# Nanobody substitutions at an interface with N-(5'-phosphoribosyl)anthranilate isomerase

The target was bacterial N-(5'-phosphoribosyl)anthranilate isomerase.

Target sequence: MVRVKICGITRSEDLQVAVASGAHAVGFVFEPSSPRYVGDRLDLLDMLRSIPPFVVRVAVFGQLRELPEAVWQSVDAIQFIPAGERPSLPLRLRRILTVRLRSEEDIPRALILQGEADALLVDAYHPDKPGGTGEQADWRLARLLREQAQKPIILAGGLNPDNVQEAIRQVMPHAVDVSSGVESAPGKKDHHKIKEFIANVRRFANGS

Starting nanobody (numbered sequentially): EVQLVESGGGLVQAGGSLRLSCVASGIIIRKNAMAWYRQPPGNERDWVATIFRKTTISADSVKGRFTVSRDNAKNTLYLQMNSLEPEDTATYYCWDLKNKIWGQGTLVTVSS

Computed backbone of the complex, before any changes:
């Protein structure tokens, strides 16, 4: 069974559709440079507290940073890109470490990082590479990591309703993560795309 | 059944060199990420080096001194240890990440 995370939630109505459609996790972005940043929203705590207990609430970062205590108490997991030195803070929260696979040389590095993680999220998107040519190579690398990893692998980067079944077939991830691929505009979810994305993942997993 | 058997440990003077071997059976190591770990007396196991296909990485504490390699024809993983220091004293273990199998370990003692 492949799990689904809907990331970059900024609006209550988008959250409600993601949850009702069967998302297993939802992500809230705390990177100030992101168009999906929610740290200043007055309704953030209301959204977080409205989420049912069987949907994982993920605080998403580039680099890990401080949040208000009320926010920390209202999330279940943190997702961040590991810096060289890692905070040793005693966290009740599950740790999702974001890795980028540019070449096979990144596989053993990612495998070592899993000792510090509850899951690895593979961001297959490479903004430095022209067009979509890196997308297919990234899935090959993600599959190589998946075959060697001991921790759950979440596949992310460029996923959408049209490509998610092929991505699952090629990578065999434990979960998929989508943000812009189910949006009508940055930070605004397209409710039909959310439903289609989740339905396509569910149909593939049930037919396997 | 998968088995990993380490050998090549022993007593060596500081500054010396030693080559450890890990012979695998029941798997072909060429396809798997393989690693060396070490357990100093009274401490937990620490990662030393990993090889996957043609890529190797090492812990900072051994970088430039230890080299992991393998011989696919002999299905054997190696750890070449140079410029040994007393703090390298440990039991060294071979690890297959995918099959989650440890070897029995081989003791390396570095005397001053």
């Amino acid at each position: 069974m492949v799990r689904v995370k809907i990331c970059g939630i900024t609006r209550s109505e988008d959250l409600q559709v993601a949850v009702a459609s069967g998302a297993h996790a939802v992500g809230f972005v705390f990177e100030p440079s992101s168009p999906r940043y929610v740290g200043d929203r007055l309704d953030l705590l209301d959204m977080l507290r409205s989420i049912p207990p069987f949907v994982v609430r993920v605080a998403v970062f580039g680099q890990l940073r401080e949040l208000p205590e009320a926010v920390w108490q209202s999330v279940d997991a943190i997702q961040f890109i590991p810096a060289g030195e890692r905070p040793s803070l005693p966290l009740r929260l599950r740790r999702i470490l974001t890795v980028r696979l540019r070449s096979e040389e990144d596989i053993p590095r990612a495998l070592i990082l899993q000792g510090e993680a509850d899951a690895l999220l593979v961001d297959a998107y490479h903004p430095d590479k022209p067009g979509g040519t890196g997308e297919q190579a990234d899935w090959r690398l993600a599959r190589l990591l998946r075959e060697q990893a001991q921790k759950p692998i979440i596949l992310a980067g460029g996923l959408n309703p049209d490509n998610v079944q092929e991505a699952i077939r090629q990578v065999m991830p434990h979960a998929v993560d989508v943000s812009s691929g189910v949006e009508s505009a940055p930070g605004k979810k397209d409710h039909h795309k959310i439903k289609e994305f989740i339905a396509n993942v569910r149909r593939f997993a049930n037919g396997s | 059944e998968v088995q990993l058997v380490e050998s090549g440990g022993g007593l060596v003077q500081a500054g010396g060199s030693l080559r450890l071997s890990c012979v695998a059976s029941g798997i072909i190591i060429r396809k798997n990420a393989m690693a060396w770990y070490r357990q100093p007396p009274g401490n937990e196991r620490d990662w030393v080096a990993t090889i996957f296909r043609k890529t190797t990485i090492s812990a900072d504490s051994v970088k430039g001194r230890f080299t992991v390699s393998r011989d696919n024809a002999k299905n054997t993983l190696y750890l070449q240890m140079n410029s040994l220091e007393p703090e390298d004293t440990a039991t060294y273990y071979c690890w297959d990440l995918k099959n989650k199998i440890w070897g029995q370990g081989t003791l390396v003692t570095v005397s001053s």

Binding was never measured; all structures and effects described here were predicted computationally.

## CDR2 and CDR3 against the target's E104–L111 stretch

T55→L, in the nanobody's CDR2, was expected to give a weaker binder than the starting design. Threonine had packed against target E105 and P108, whereas leucine lay against E104 and E105. A larger nonpolar group may have been poorly suited to these acidic neighbors.

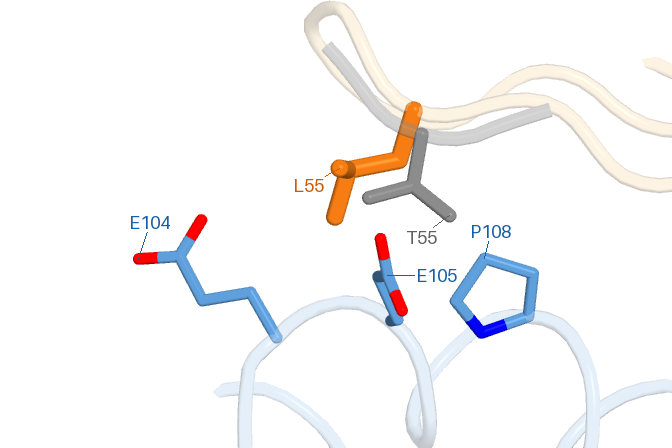
T55→L near target E104, E105 and P108, with the old side chain in gray, the new one in orange and target residues in blue. These views use one predicted model apiece and draw its polar contacts as dashes; the text goes by what most predictions agree on, which may be fewer bonds.

L97→I, in CDR3, made binding more likely, by the model, and this variant became the parent. Both residues packed against target L111 and formed a backbone hydrogen bond to target Q150. The contacts did not explain the gain, though the branching of isoleucine may have fitted this hydrophobic spot better.

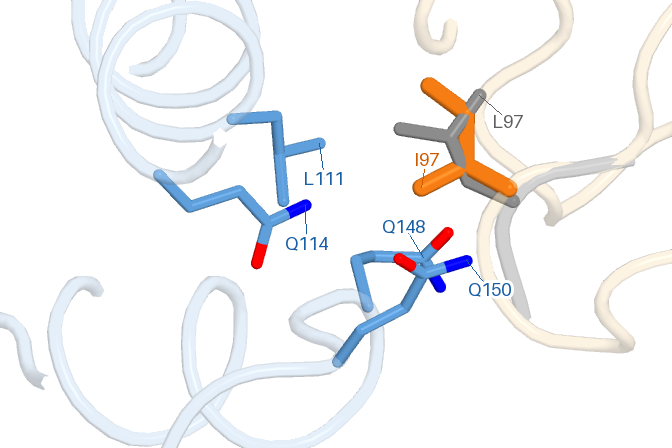
L97→I with target L111, Q114, Q148 and Q150.

With T50→Q in CDR2, the nanobody was expected to be a much weaker binder. Glutamine kept threonine's packing on target P108 and added a hydrogen bond to that residue's backbone. The longer side chain may have cost more in crowding than the bond returned.

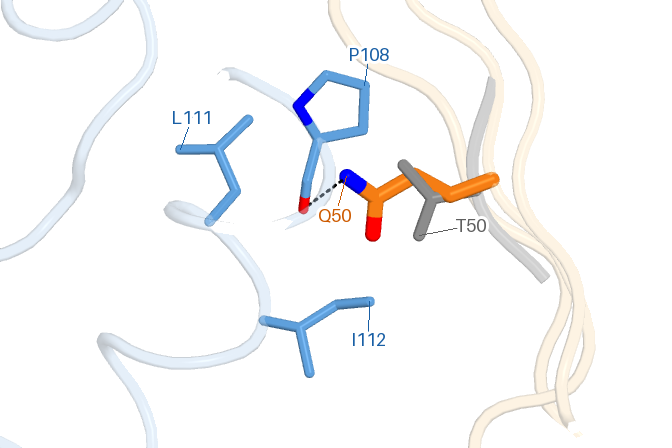
T50→Q with target P108, L111 and I112.

I57→T, also in CDR2, lowered the modelled likelihood of binding. Isoleucine had rested on target P108 and R109, while threonine reached only P108. The smaller, more polar residue probably offered less nonpolar surface to this patch.

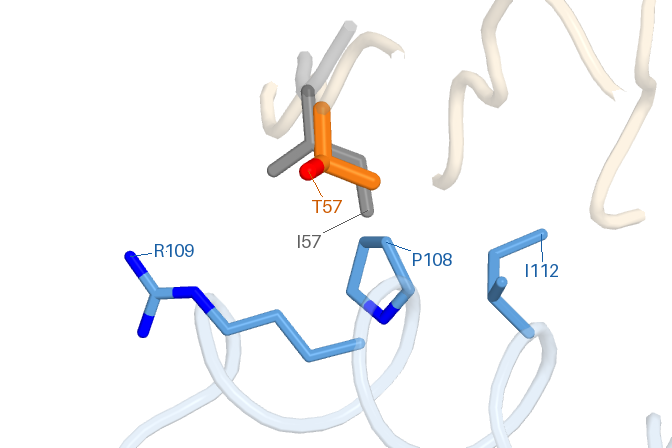
I57→T with target P108, R109 and I112.

## CDR1 and CDR3 near the target's Q148 and Q150

K31→L, in CDR1, left predicted binding about the same and was not kept. Lysine had only grazed target Q148 in the parent, and leucine formed a backbone hydrogen bond to it. Such a bond needs no particular side chain, and lysine had made it in the starting design.

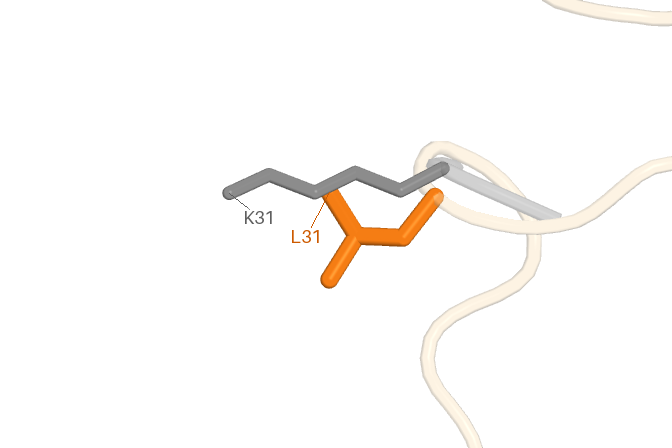
K31→L, with no target residue close enough to be drawn.

The CDR3 variant K100→N was expected to be a stronger binder and became the parent, now carrying L97→I + K100→N. Asparagine packed against target Q150, as lysine had, so the contacts offered no explanation. A short, neutral amide may have suited the neighboring glutamine better than a long, charged chain.

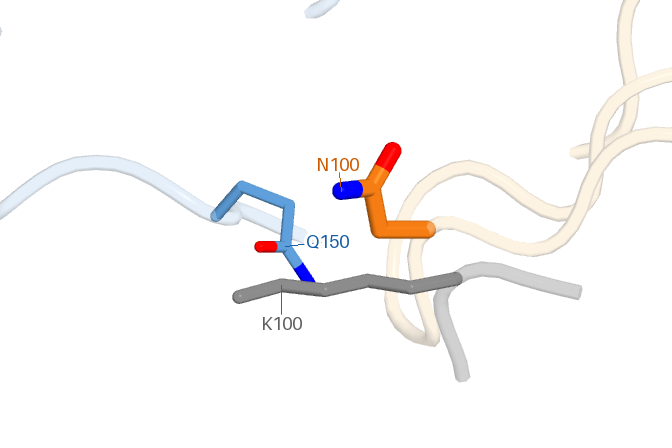
K100→N beside target Q150.

## CDR2 beside the target's E104 and E105

T55→V was about as likely to bind as the parent, by the model, and was not adopted. Threonine touched target E105 in this parent, and valine touched both E104 and E105. The two residues are similar in shape, which suggested that compact size mattered more here than the hydroxyl group.

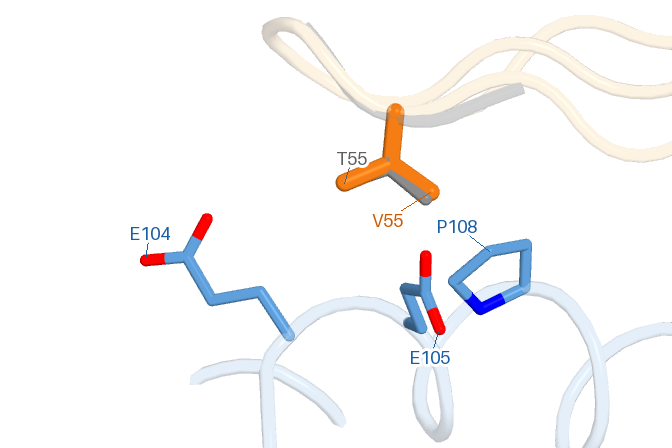
T55→V with target E104, E105 and P108.

A weaker binder was predicted for T55→R. Arginine extended the contact from target E105 to E104 but formed no salt bridge with either, despite its opposite charge. Together with the leucine and valine results, this pointed to a preference for a small, β-branched residue.

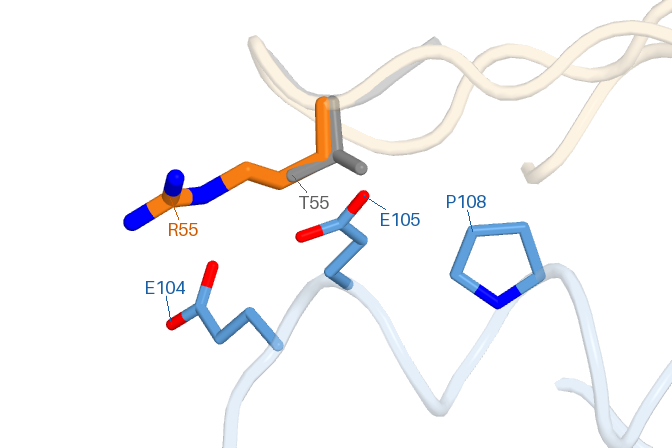
T55→R with target E104, E105 and P108.

## CDR3 opposite the target's L111

I97→Q made the nanobody less likely to bind, by the model. Glutamine retained the packing on target L111, hydrogen-bonded to the backbone of target Q148 and made a backbone hydrogen bond to target Q150. Elsewhere, nanobody R53 gained packing on target E104, and nanobody I57 on target I112. These additions apparently did not offset placing a polar amide against a leucine.

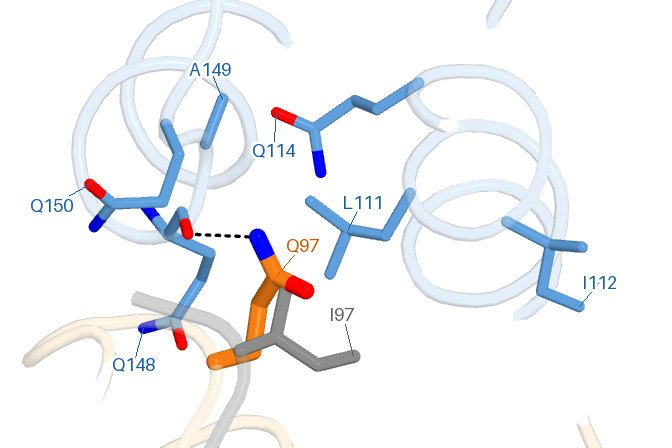
I97→Q with target L111, I112, Q114, Q148, A149 and Q150.

The expected binder was much weaker with I97→R. Where isoleucine had simply packed on target L111, arginine packed on L111 and Q150, hydrogen-bonded to the L111 backbone and made a backbone hydrogen bond to Q150. However, nanobody K98 lost its packing on target Q148 and its backbone bond to Q150, and nanobody N100 also lost contact with Q150. The long, charged side chain appeared to have disturbed its CDR3 neighbors.

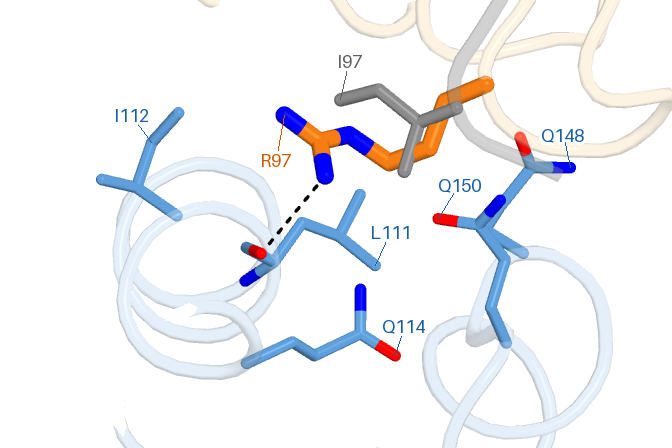
I97→R with target L111, I112, Q114, Q148 and Q150.

## CDR2 around the target's P108

I57→G sharply reduced the modelled likelihood of binding. Glycine, which has no side chain, lost the contact with target R109 and scarcely reached P108, and nanobody F52 came away from P108 as well. New packing of framework W47 on target R109 and of nanobody T55 on target E104 did not compensate. Isoleucine thus seemed to support the surrounding contacts in addition to making its own.

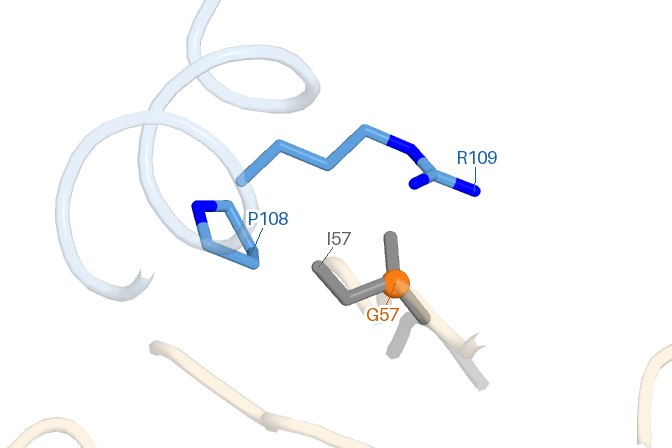
I57→G with target P108 and R109.

I57→T, retested on the parent containing N100, was again expected to be a weaker binder. This time threonine touched both target P108 and R109, as isoleucine did. Its shortfall therefore more plausibly reflected size and polarity than the loss of the R109 contact.

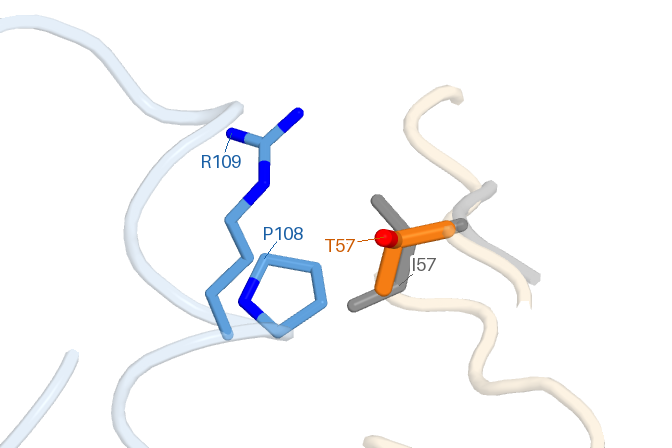
I57→T with target P108 and R109.

T50→K was far less likely to bind, by the model. The nanobody adopted a different pose, in which lysine packed on target I112 instead of threonine's partner, P108. As with glutamine, the result suggested that the original arrangement had little room for a long side chain here.

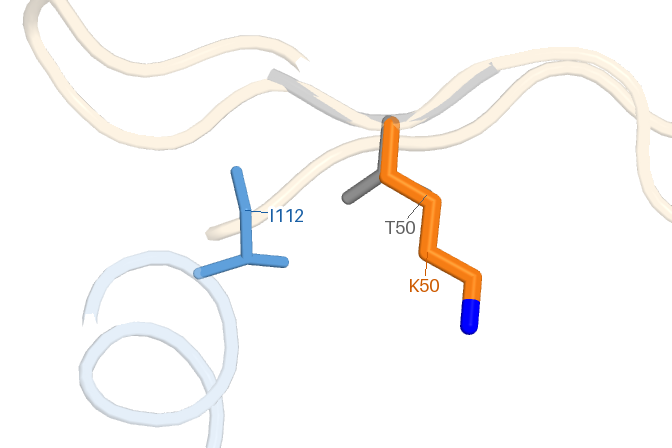
T50→K with target I112, the old binder laid onto the new pose.

For I57→L, the prediction was a weaker binder. Leucine kept the packing on target P108 and R109 and also reached I112, so the contacts alone did not account for the decline. Since the two isomers are similarly hydrophobic, the shape of isoleucine probably mattered too.

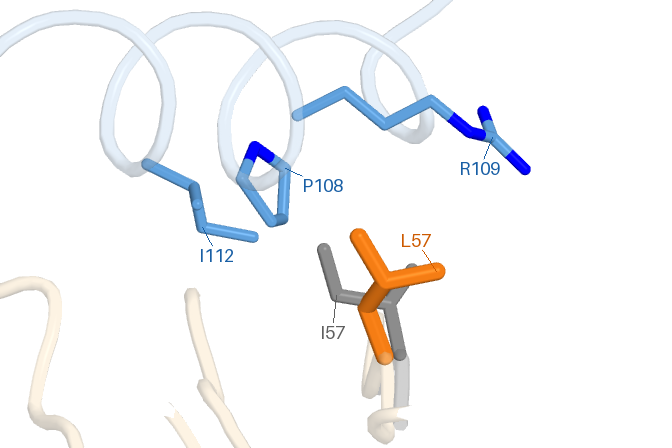
I57→L with target P108, R109 and I112.

## CDR3 between the target's L111 and Q150

I97→D was expected to yield a much weaker binder. Aspartate still packed on target L111, and it added a hydrogen bond to target Q114 and a backbone hydrogen bond to target Q150. Holding a carboxylate against leucine probably carried a desolvation cost that these bonds could not repay, in keeping with the glutamine and arginine results.

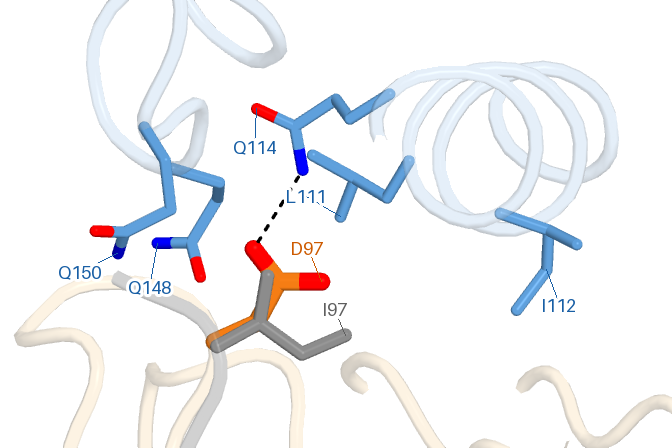
I97→D with target L111, I112, Q114, Q148 and Q150.

Binding became less likely, by the model, with N100→L. Leucine packed on target Q150 just as asparagine had, leaving the difference unexplained by contacts. Asparagine's advantage over both leucine and lysine was consistent with a preference for a small, polar, uncharged residue.

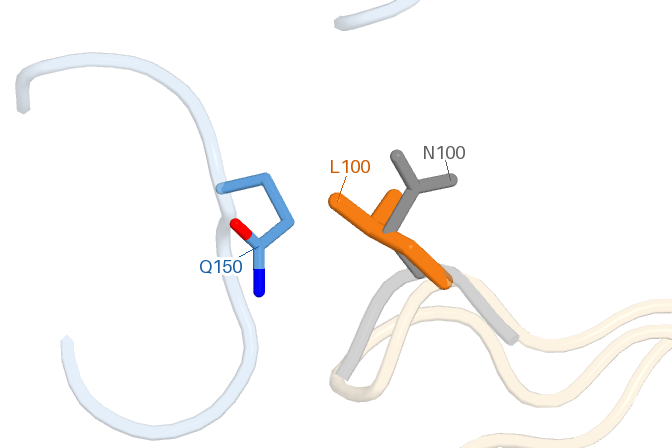
N100→L beside target Q150.

## CDR2 and CDR1 facing the target's Q148

The CDR2 substitution F52→T was expected to produce a much weaker binder, and no reliable pose was obtained. In the parent, phenylalanine packed on target I107, P108 and Q148, spanning two helical segments. Threonine was presumably too small to replace that aromatic surface.

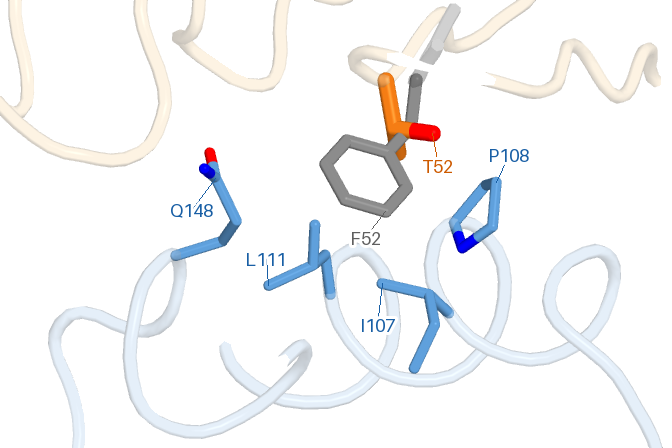
F52→T with target I107, P108, L111 and Q148.

A33→I, in CDR1, made binding far less likely, by the model, which again could not place the nanobody with confidence. Alanine had formed a backbone hydrogen bond to target Q148. A bulkier side chain may have prevented the close approach that this bond required.

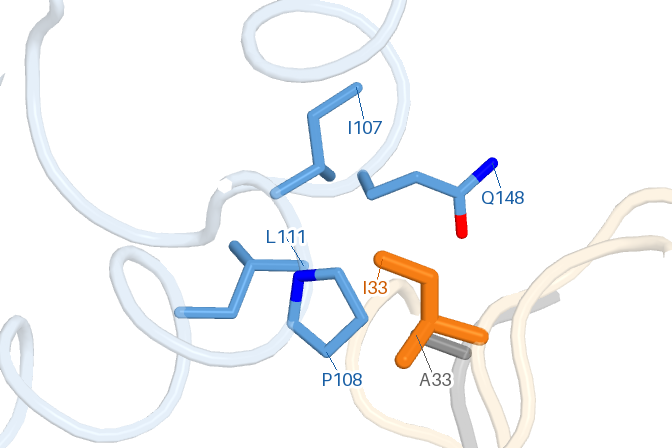
A33→I with target I107, P108, L111 and Q148.

## The final design and the target's preferences

The best design carried L97→I + K100→N. It had a confidently predicted interface and was expected to be a much stronger binder than the starting nanobody.

Final sequence: EVQLVESGGGLVQAGGSLRLSCVASGIIIRKNAMAWYRQPPGNERDWVATIFRKTTISADSVKGRFTVSRDNAKNTLYLQMNSLEPEDTATYYCWDIKNNIWGQGTLVTVSS

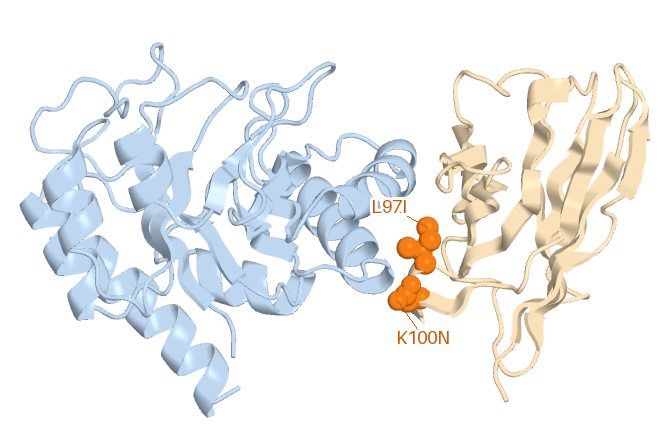
The final complex, with the target in pale blue, the nanobody in pale orange and the side chains that differ from the start as orange spheres.

The predictions favored close nonpolar packing on the target's I107–I112 stretch. This came from an aromatic residue at nanobody position 52, on target I107, P108 and Q148, and from isoleucine at 57, on P108 and R109, and at 97, on L111. Leucine was a poorer choice at both isoleucine positions. Small residues were preferred at nanobody positions 33 and 50, threonine or valine at 55, and asparagine at 100, while position 31 tolerated either lysine or leucine.

Other modelled contacts were not tested by substitution. Framework Y37 and W47 packed on target I112, and nanobody K98 packed on target Q148 and made a backbone hydrogen bond to Q150. Nanobody R53 formed a salt bridge with target E104 and packed on L144, although it lay near the like charge of target R140.

The model disfavored polar or charged residues at nanobody position 97, smaller residues at 52 and 57, added bulk at 33, 50 and 55, and lysine or leucine at 100. Extra hydrogen bonds did not rescue substitutions at 50 or 97, so side-chain shape and hydrophobic fit appeared to be the better guide to predicted binding at this site.